The target was a universal stress protein family member from Actinomycetes. The binder was a nanobody (VHH), placed against a mostly helical surface and its neighbouring loops.

Target sequence: MTVVIGYFGGPEGKAALHHGAMEAQNHGQRLVVVDATPTTGSDSDALRQLDHGGIEYQLHEARLPDPAENVLQAAQEHSASLIVIGLRHRSPVGKLLLGSHAQRVLLEADVPVLAVKSPPSATTG

Starting nanobody: QVQLVESGGGLVQPGRSLRLSCAASGYTLSGNILAWYRQAPGKQRELVASISNRGKTYYADSVKGRFTISRDNGKNTVYLQMNSLKPEDTAVYYCNVFLYDYWGQGTQVTVSS

Modelled complex:
């Protein structure tokens, strides 16, 4: 079975990579990562860590202009059993603010979607 | 604030053992993949071992059979038991919540005859 990670960058993208890698490791599943970041990532460090982390994965080439469409297409192409995406930080007032790409994946996916919260920011302490 | 503090390093002779510990504060380690990395002088930081939230482990080929990663979620701590140490294991060892920007200062391990 295949887990597809929608990597949109930022802390939510790292959460998706972390939890998707954990799912694959726990269940012996194949991992496909869709790097749907807009351009050169200052955030490419997360993908380098995944490369060097002993996690076997396939990078899906983002061929479409819409990041969410690349994720949905990758899930269909690889016969995914699960899509993993990250959620942006939420307001304390309780309003859920979905990114447009995350919202589209949630509404249009034909398979279960695991949506994970971003981790707290690191500090220099 | 999130802090990771490694300890247990030292200078040892080849063939000896060390146990590294990493305690976290400001972040609960349970539910996460935890990892140990090492960086030798002039080399890139490399993964040594990882452990999932359910105890599934991965080891770099160079340490497989000699090192054991473990976790104690009650103490919010991850461990690395290093047996049969070799000079090539000399490095600064870091714990990390896998893929996140939570790094400690590291602990030096030196294996020298």
């Amino acid at each position: 079975m295949t887990v597809v990670i929608g990597y949109f960058g930022g802390p939510e993208g790292k959460a998706a990579l972390h939890h998707g890698a954990m799912e694959a490791q726990n269940h012996g599943q194949r991992l496909v990562v869709v790097d749907a970041t807009p351009t050169t990532g200052s955030d490419s460090d997360a993908l380098r860590q995944l490369d060097h982390g002993g996690i076997e994965y396939q990078l899906h080439e983002a061929r479409l202009p819409d990041p969410a469409e690349n994720v949905l297409q990758a899930a269909q192409e690889h016969s995914a059993s699960l899509i993993v995406i990250g959620l942006r930080h939420r307001s304390p007032v309780g309003k859920l603010l979905l990114g447009s790409h995350a919202q589209r994946v949630l509404l249009e996916a034909d398979v279960p979607v695991l949506a994970v919260k971003s981790p707290p920011s690191a500090t220099t302490g | 604030q999130v802090q990771l503090v490694e300890s247990g390093g030292g200078l040892v002779q080849p063939g000896r053992s060390l146990r590294l510990s990493c305690a976290a504060s400001g972040y609960t380690l349970s539910g996460n993949i935890l990892a140990w990395y090492r960086q030798a002088p002039g080399k890139q930081r490399e993964l040594v071992a990882s452990i999932s939230n359910r105890g599934k482990t991965y080891y770099a080929d160079s340490v497989k059979g000699r090192f054991t990663i473990s976790r104690d979620n009650g103490k919010n701590t991850v461990y690395l038991q290093m047996n049969s140490l070799k000079p090539e294991d000399t490095a600064v060892y870091y714990c990390n919540v896998f893929l996140y920007d939570y790094w400690g200062q590291g602990t030096q391990v030196t294996v020298s005859s």

The site comprised the target's helical residues K14, A15, L17, H18, H19, A21, M22, Q25, N26, H27, A46, Q49, L50, H52 and G53, with loop residues G54, I55, P119 and P120. Positions are numbered sequentially along each chain, not by an antibody scheme. All structures and outcomes here are predictions, with no measurements behind them. Each variant was made from and compared with the reference, meaning the best design so far.

## F98→D

The CDR3 mutation F98→D was predicted to destabilize the complex severely. The phenylalanine had rested against target L50, G53 and I55, while its backbone hydrogen-bonded to target H18. The variant could not be placed reliably, probably because a short, charged side chain is a poor cover for this nonpolar patch.

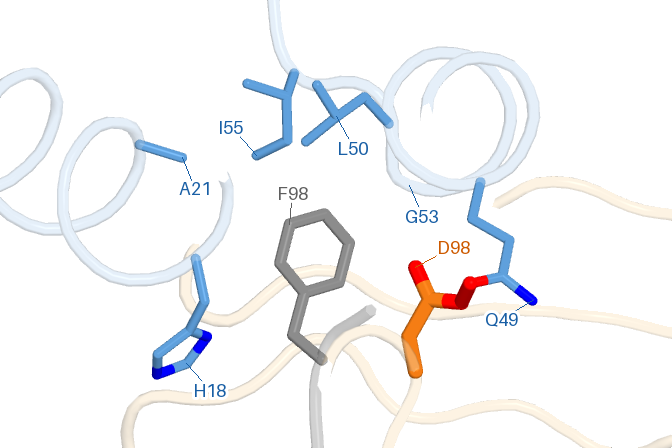
F98→D near target H18, L50, G53 and I55, with the old side chain in gray, the new one in orange and target residues in blue. Throughout, dashed lines are the polar contacts of just the one model drawn; the text goes by what most predictions agree on, which may be fewer bonds.

## N32→D

With N32→D in CDR1, the design ranked about level with the reference, which stayed in place. Aspartate has nearly the shape of asparagine, and it preserved the hydrogen bond and packing with target H18. The added charge brought no evident benefit.

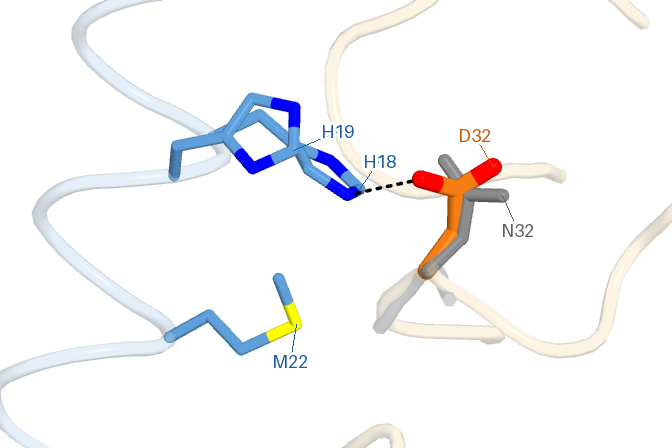
N32→D beside target H18, H19 and M22.

## Y100→I

Y100→I, in CDR3, ranked far worse. The tyrosine had spanned target K14, A15 and H18 on the helix and P119 in a loop, and with isoleucine no dependable binding arrangement emerged. A shorter, branched side chain presumably could not bridge these surfaces, hydrophobic though it was.

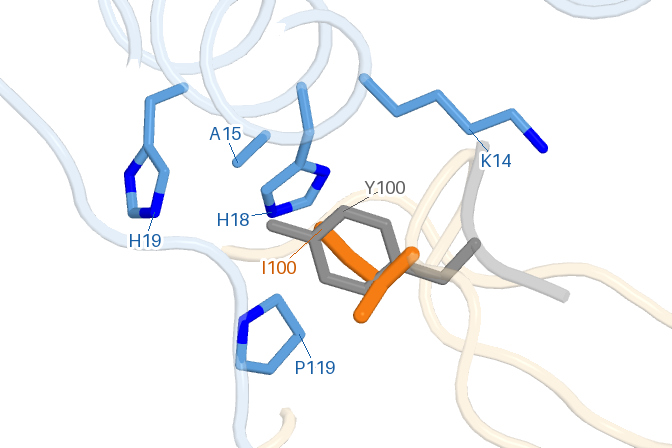
Y100→I with target K14, A15, H18 and P119.

## Y58→N

The CDR2 mutation Y58→N left the ranking essentially unchanged and was not kept. The tyrosine ring had lain against target G54, whereas asparagine hydrogen-bonded to the backbone of target G53. Glycines leave the main chain accessible, and the polar contact may have offset the lost packing.

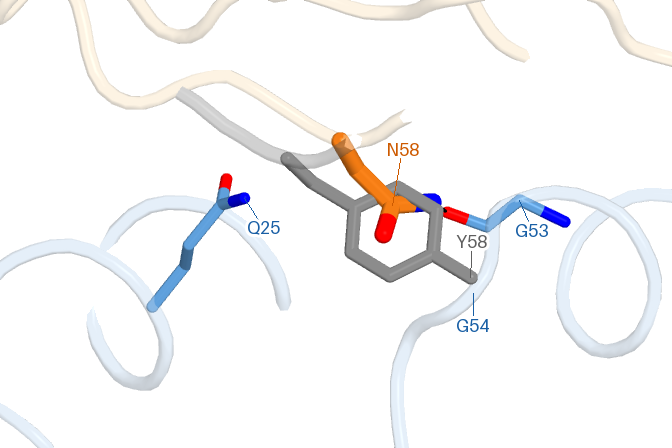
Y58→N near target Q25, G53 and G54.

## Y100→W

A large destabilization was predicted for Y100→W. Tryptophan still met target P119 but lost the tyrosine's packing with target K14, A15 and H18. Taken with the isoleucine result, this suggested that the position depended on tyrosine's particular shape, and that a bulkier aromatic ring was no substitute.

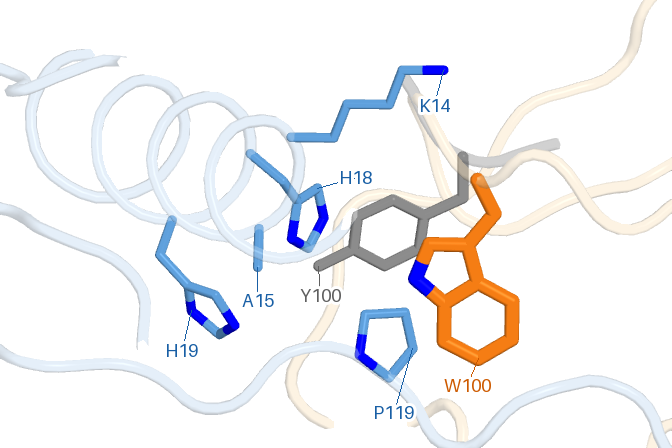
Y100→W among target K14, A15, H18 and P119.

## V97→H

The variant carrying V97→H in CDR3 ranked much worse than the reference. Valine had only grazed target H18, yet the histidine variant had no reliable placement. So small a contact does not explain the result. The valine may have supported the shape of CDR3, whose next residues lay directly on the target.

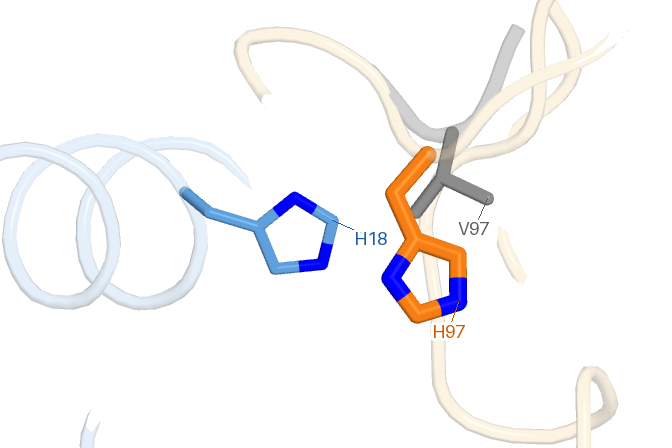
V97→H next to target H18.

## S50→A

S50→A, in CDR2, was predicted to destabilize the complex greatly. Removing the serine hydroxyl removed its hydrogen bond to target Q25, and alanine made only a glancing contact with target G53. Binder framework residue L47 gained packing with target H52, which apparently could not make up for the missing polar interaction.

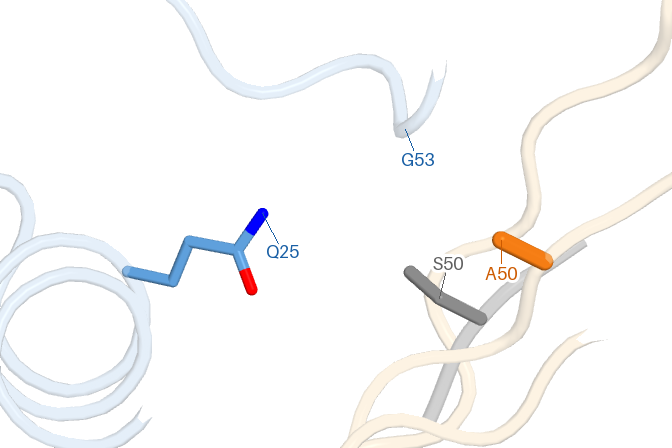
S50→A with target Q25 and G53.

## V97→D

V97→D ranked far worse. In place of valine's marginal contact with target H18, there was no trustworthy model of the interface at all. Since histidine and aspartate differ in size and charge but fared alike, the position probably needed a compact, nonpolar side chain for reasons internal to the nanobody.

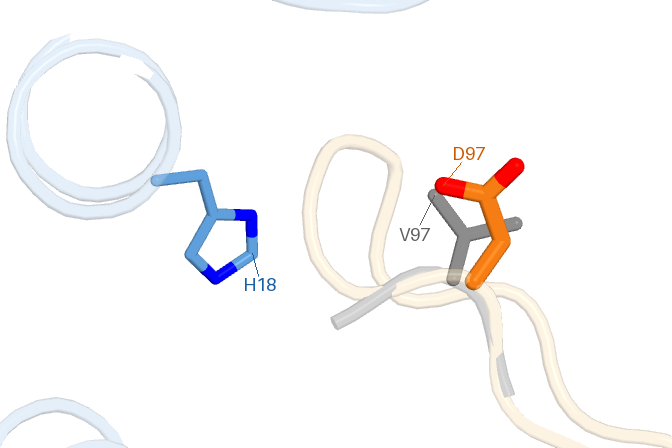
V97→D beside target H18.

## L99→K

Introducing L99→K into CDR3 was predicted to be strongly destabilizing. Leucine had nestled among target L17, H18, Q49 and L50, and the lysine variant could not be positioned with confidence. Its long side chain and charged tip were probably difficult to accommodate in this partly hydrophobic space.

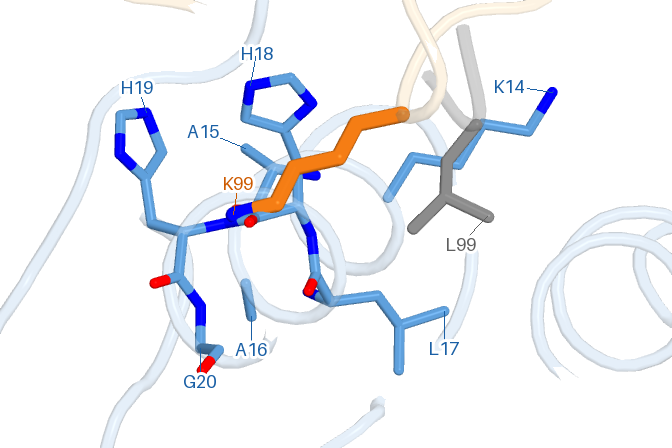
L99→K, laid onto the earlier design's pose, near target K14, L17 and H18.

## S52→Q

S52→Q in CDR2 ranked about the same as the reference and was set aside. Serine had hydrogen-bonded to target N26, while the longer glutamine bonded to and lay against target Q25 instead. Binder N53 also lost its hydrogen bond to target N26, so the gains and losses seem to have cancelled.

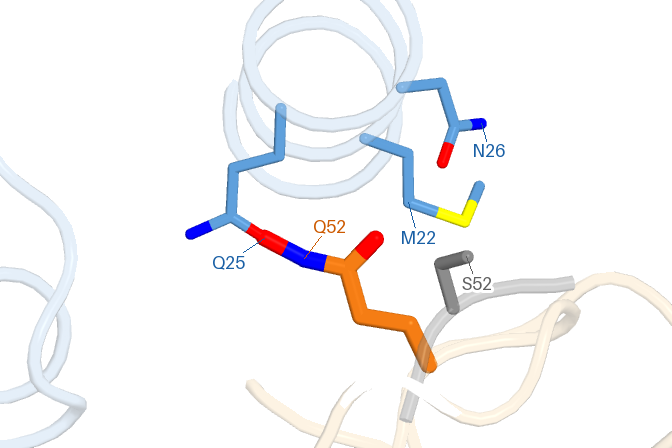
S52→Q with target M22, Q25 and N26.

## Y27→F

No appreciable change in predicted stability followed Y27→F in CDR1, and tyrosine was retained. Either ring rested against target P120. Aromatic faces pair well with proline, and the result suggested that the tyrosine hydroxyl contributed little here.

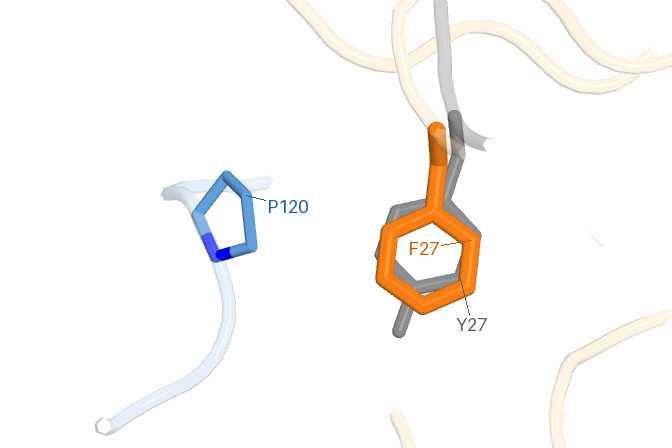
Y27→F next to target P120.

## F98→H

The F98→H variant ranked far worse. Phenylalanine's packing with target L50, G53 and I55 gave way to an interface too uncertain to interpret. Histidine keeps a flat ring but is smaller and more polar, so this result, like that for aspartate, pointed to a need for a large hydrophobic surface.

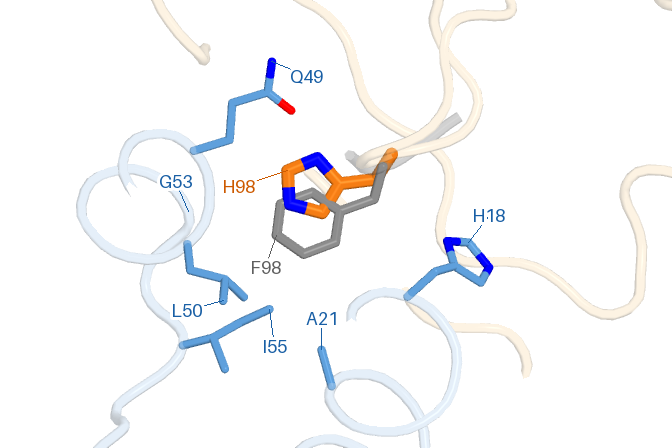
F98→H near target H18, L50, G53 and I55.

## K56→R

K56→R, in CDR2, was predicted to be roughly neutral and was not carried forward. Lysine had only brushed target Q25 and N26. Arginine kept the positive charge and made fuller contact with target Q25, but that packing appeared to count for little.

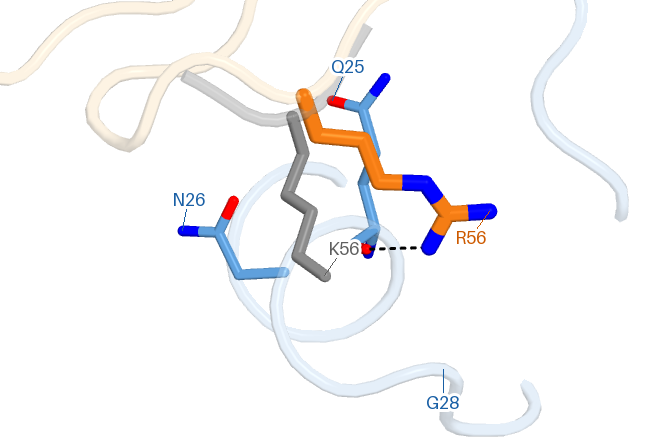
K56→R beside target Q25, N26 and G28.

## Y58→T

The ranking hardly moved with Y58→T, and the reference stood. Threonine gave up the ring's contact with target G54 and only just reached target Q25. As with asparagine, losing the ring had no clear cost, implying that tyrosine had contributed little at this position.

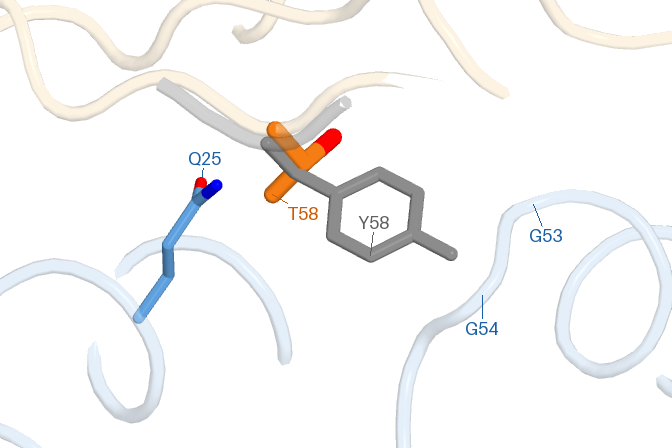
Y58→T with target Q25, G53 and G54.

## R54→Y

R54→Y in CDR2 ranked worse. Arginine and tyrosine each lay against target N26, so the contacts do not account for the difference. Arginine's flexibility or charge may have suited this polar part of the site better than a rigid ring did.

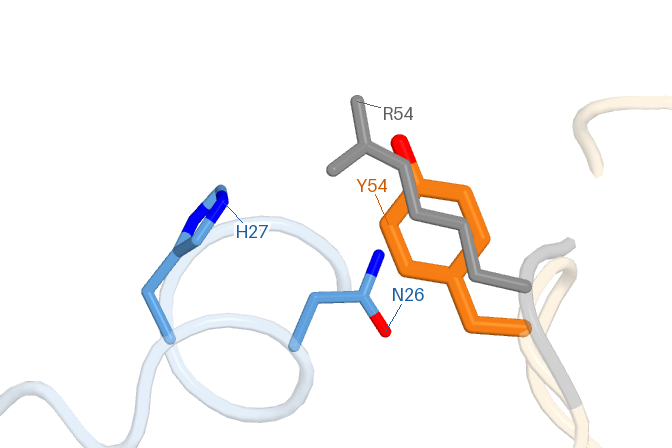
R54→Y near target N26 and H27.

## Y58→R

Y58→R was predicted to stabilize the complex, and this variant became the reference. Where tyrosine had met target G54, arginine packed against target Q25 and I55. Elsewhere, the backbone of binder K56 gained a hydrogen bond to target Q25, while binder L99 lost its packing with target H18. Because the short asparagine and threonine had been neutral, arginine's reach is a plausible source of the gain, though its charge could also have mattered.

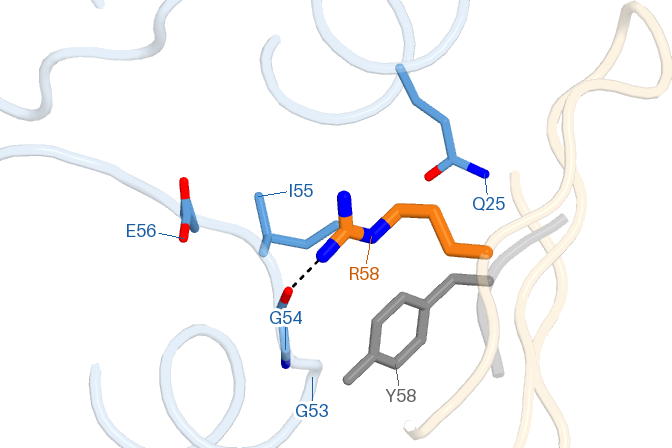
Y58→R among target Q25, G54, I55 and E56.

## L99→T

Added to the reference carrying R58, L99→T ranked about the same and was not adopted. Leucine had contacted target L17, Q49 and L50. Threonine packed with target L17 and H18, hydrogen-bonded to the target backbone at K14 and H18, and bonded through its own backbone to target Q49.

The surrounding interface shifted too. Binder Y37 met target Q49, binder L47 formed a main-chain hydrogen bond with the backbone of target H52, and binder F98 exchanged target G53 for A21. Unlike lysine, a small, uncharged polar residue seemed able to compensate for the leucine.

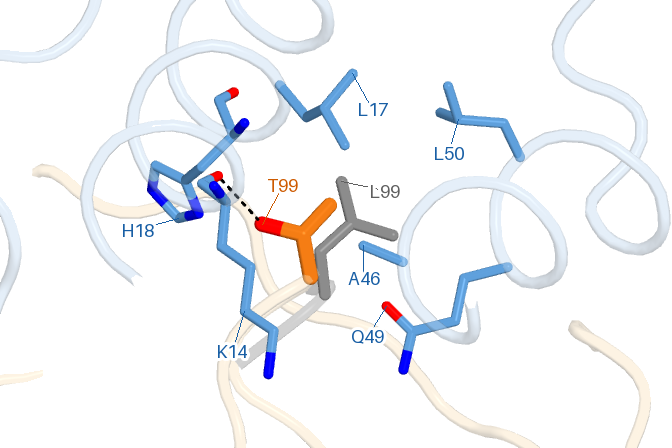
L99→T with target K14, L17, H18, Q49 and L50.

## S52→T

The S52→T variant ranked better and took over as the reference, keeping R58. Threonine preserved serine's hydrogen bond to target N26 and added packing against target M22 and Q25. Target Q25 in turn lost its hydrogen bond to the binder's K56 backbone and its packing with binder R58. The extra methyl group probably helped by filling space while the hydroxyl stayed engaged with target N26, a bond that glutamine had given up.

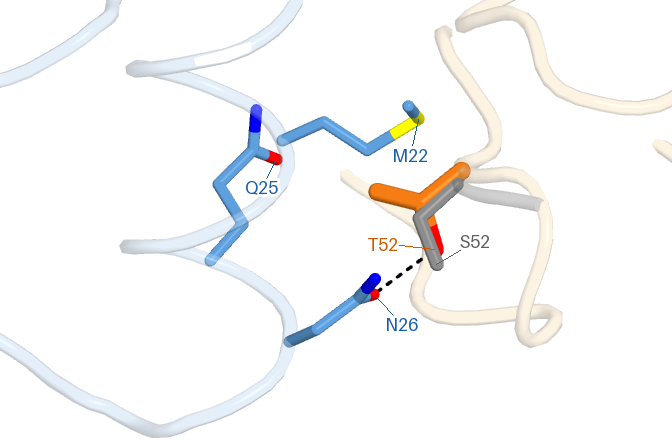
S52→T beside target M22, Q25 and N26.

## N32→D with T52 and R58

Repeated on the updated reference, N32→D was predicted neither to stabilize nor to destabilize the complex appreciably, so asparagine stayed. Aspartate again reproduced the hydrogen bond and packing with target H18. Binder T52 gained contact with target N26, and binder R58 with target Q25, without a clear effect on the ranking.

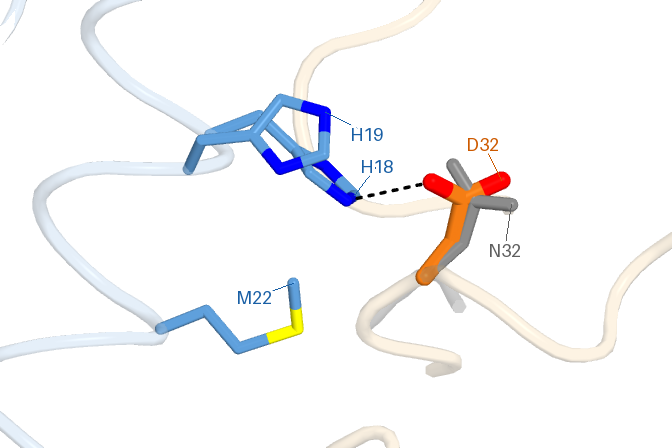
N32→D near target H18, H19 and M22.

## Final design

The best design carried S52→T and Y58→R, both in CDR2. It ranked far better than the starting nanobody, and its interface was predicted with confidence.

Final sequence: QVQLVESGGGLVQPGRSLRLSCAASGYTLSGNILAWYRQAPGKQRELVASITNRGKTRYADSVKGRFTISRDNGKNTVYLQMNSLKPEDTAVYYCNVFLYDYWGQGTQVTVSS

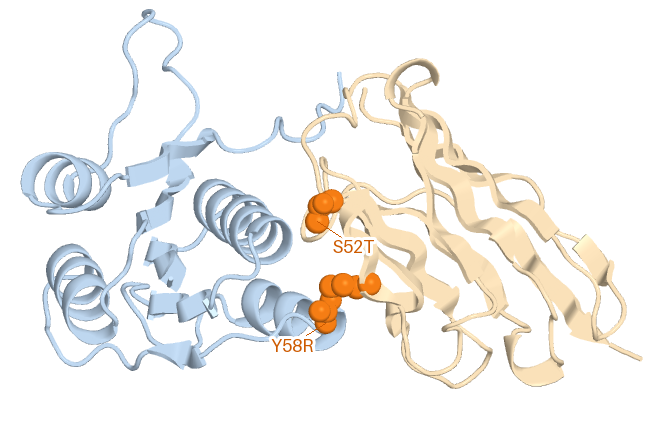
The whole final complex, with the target in pale blue, the binder in pale orange and the side chains from S52→T and Y58→R as orange spheres.

## What the predictions favored

The predictions favored a CDR3 fitted closely around target H18. Binder position 98 called for a large hydrophobic ring against target L50, G53 and I55, and position 100 for tyrosine between the target helix and P119. Binder V97 was best left alone despite its slight contact, while position 99 accepted leucine or threonine. The final model also retained binder I33 against target H18, A21 and M22, and a salt bridge from binder D101 to target K14, though neither position was varied.

In CDR2, the preference was for small hydroxyl-bearing residues at 50 and 52 and arginines at 54 and 58. Serine was much preferred to alanine at 50, and threonine at 52 combined a hydrogen bond to target N26 with packing against target M22 and Q25. In the final model, binder R54 hydrogen-bonded to target H27, and binder R58 bonded to the backbone of target G54 while resting on target I55. Conservative mutations at binder positions 27, 32 and 56 made little difference.

The binder mutations to avoid, by these predictions, were aspartate or histidine at 97 or 98, lysine at 99, isoleucine or tryptophan at 100, alanine at 50 and, less severely, tyrosine at 54.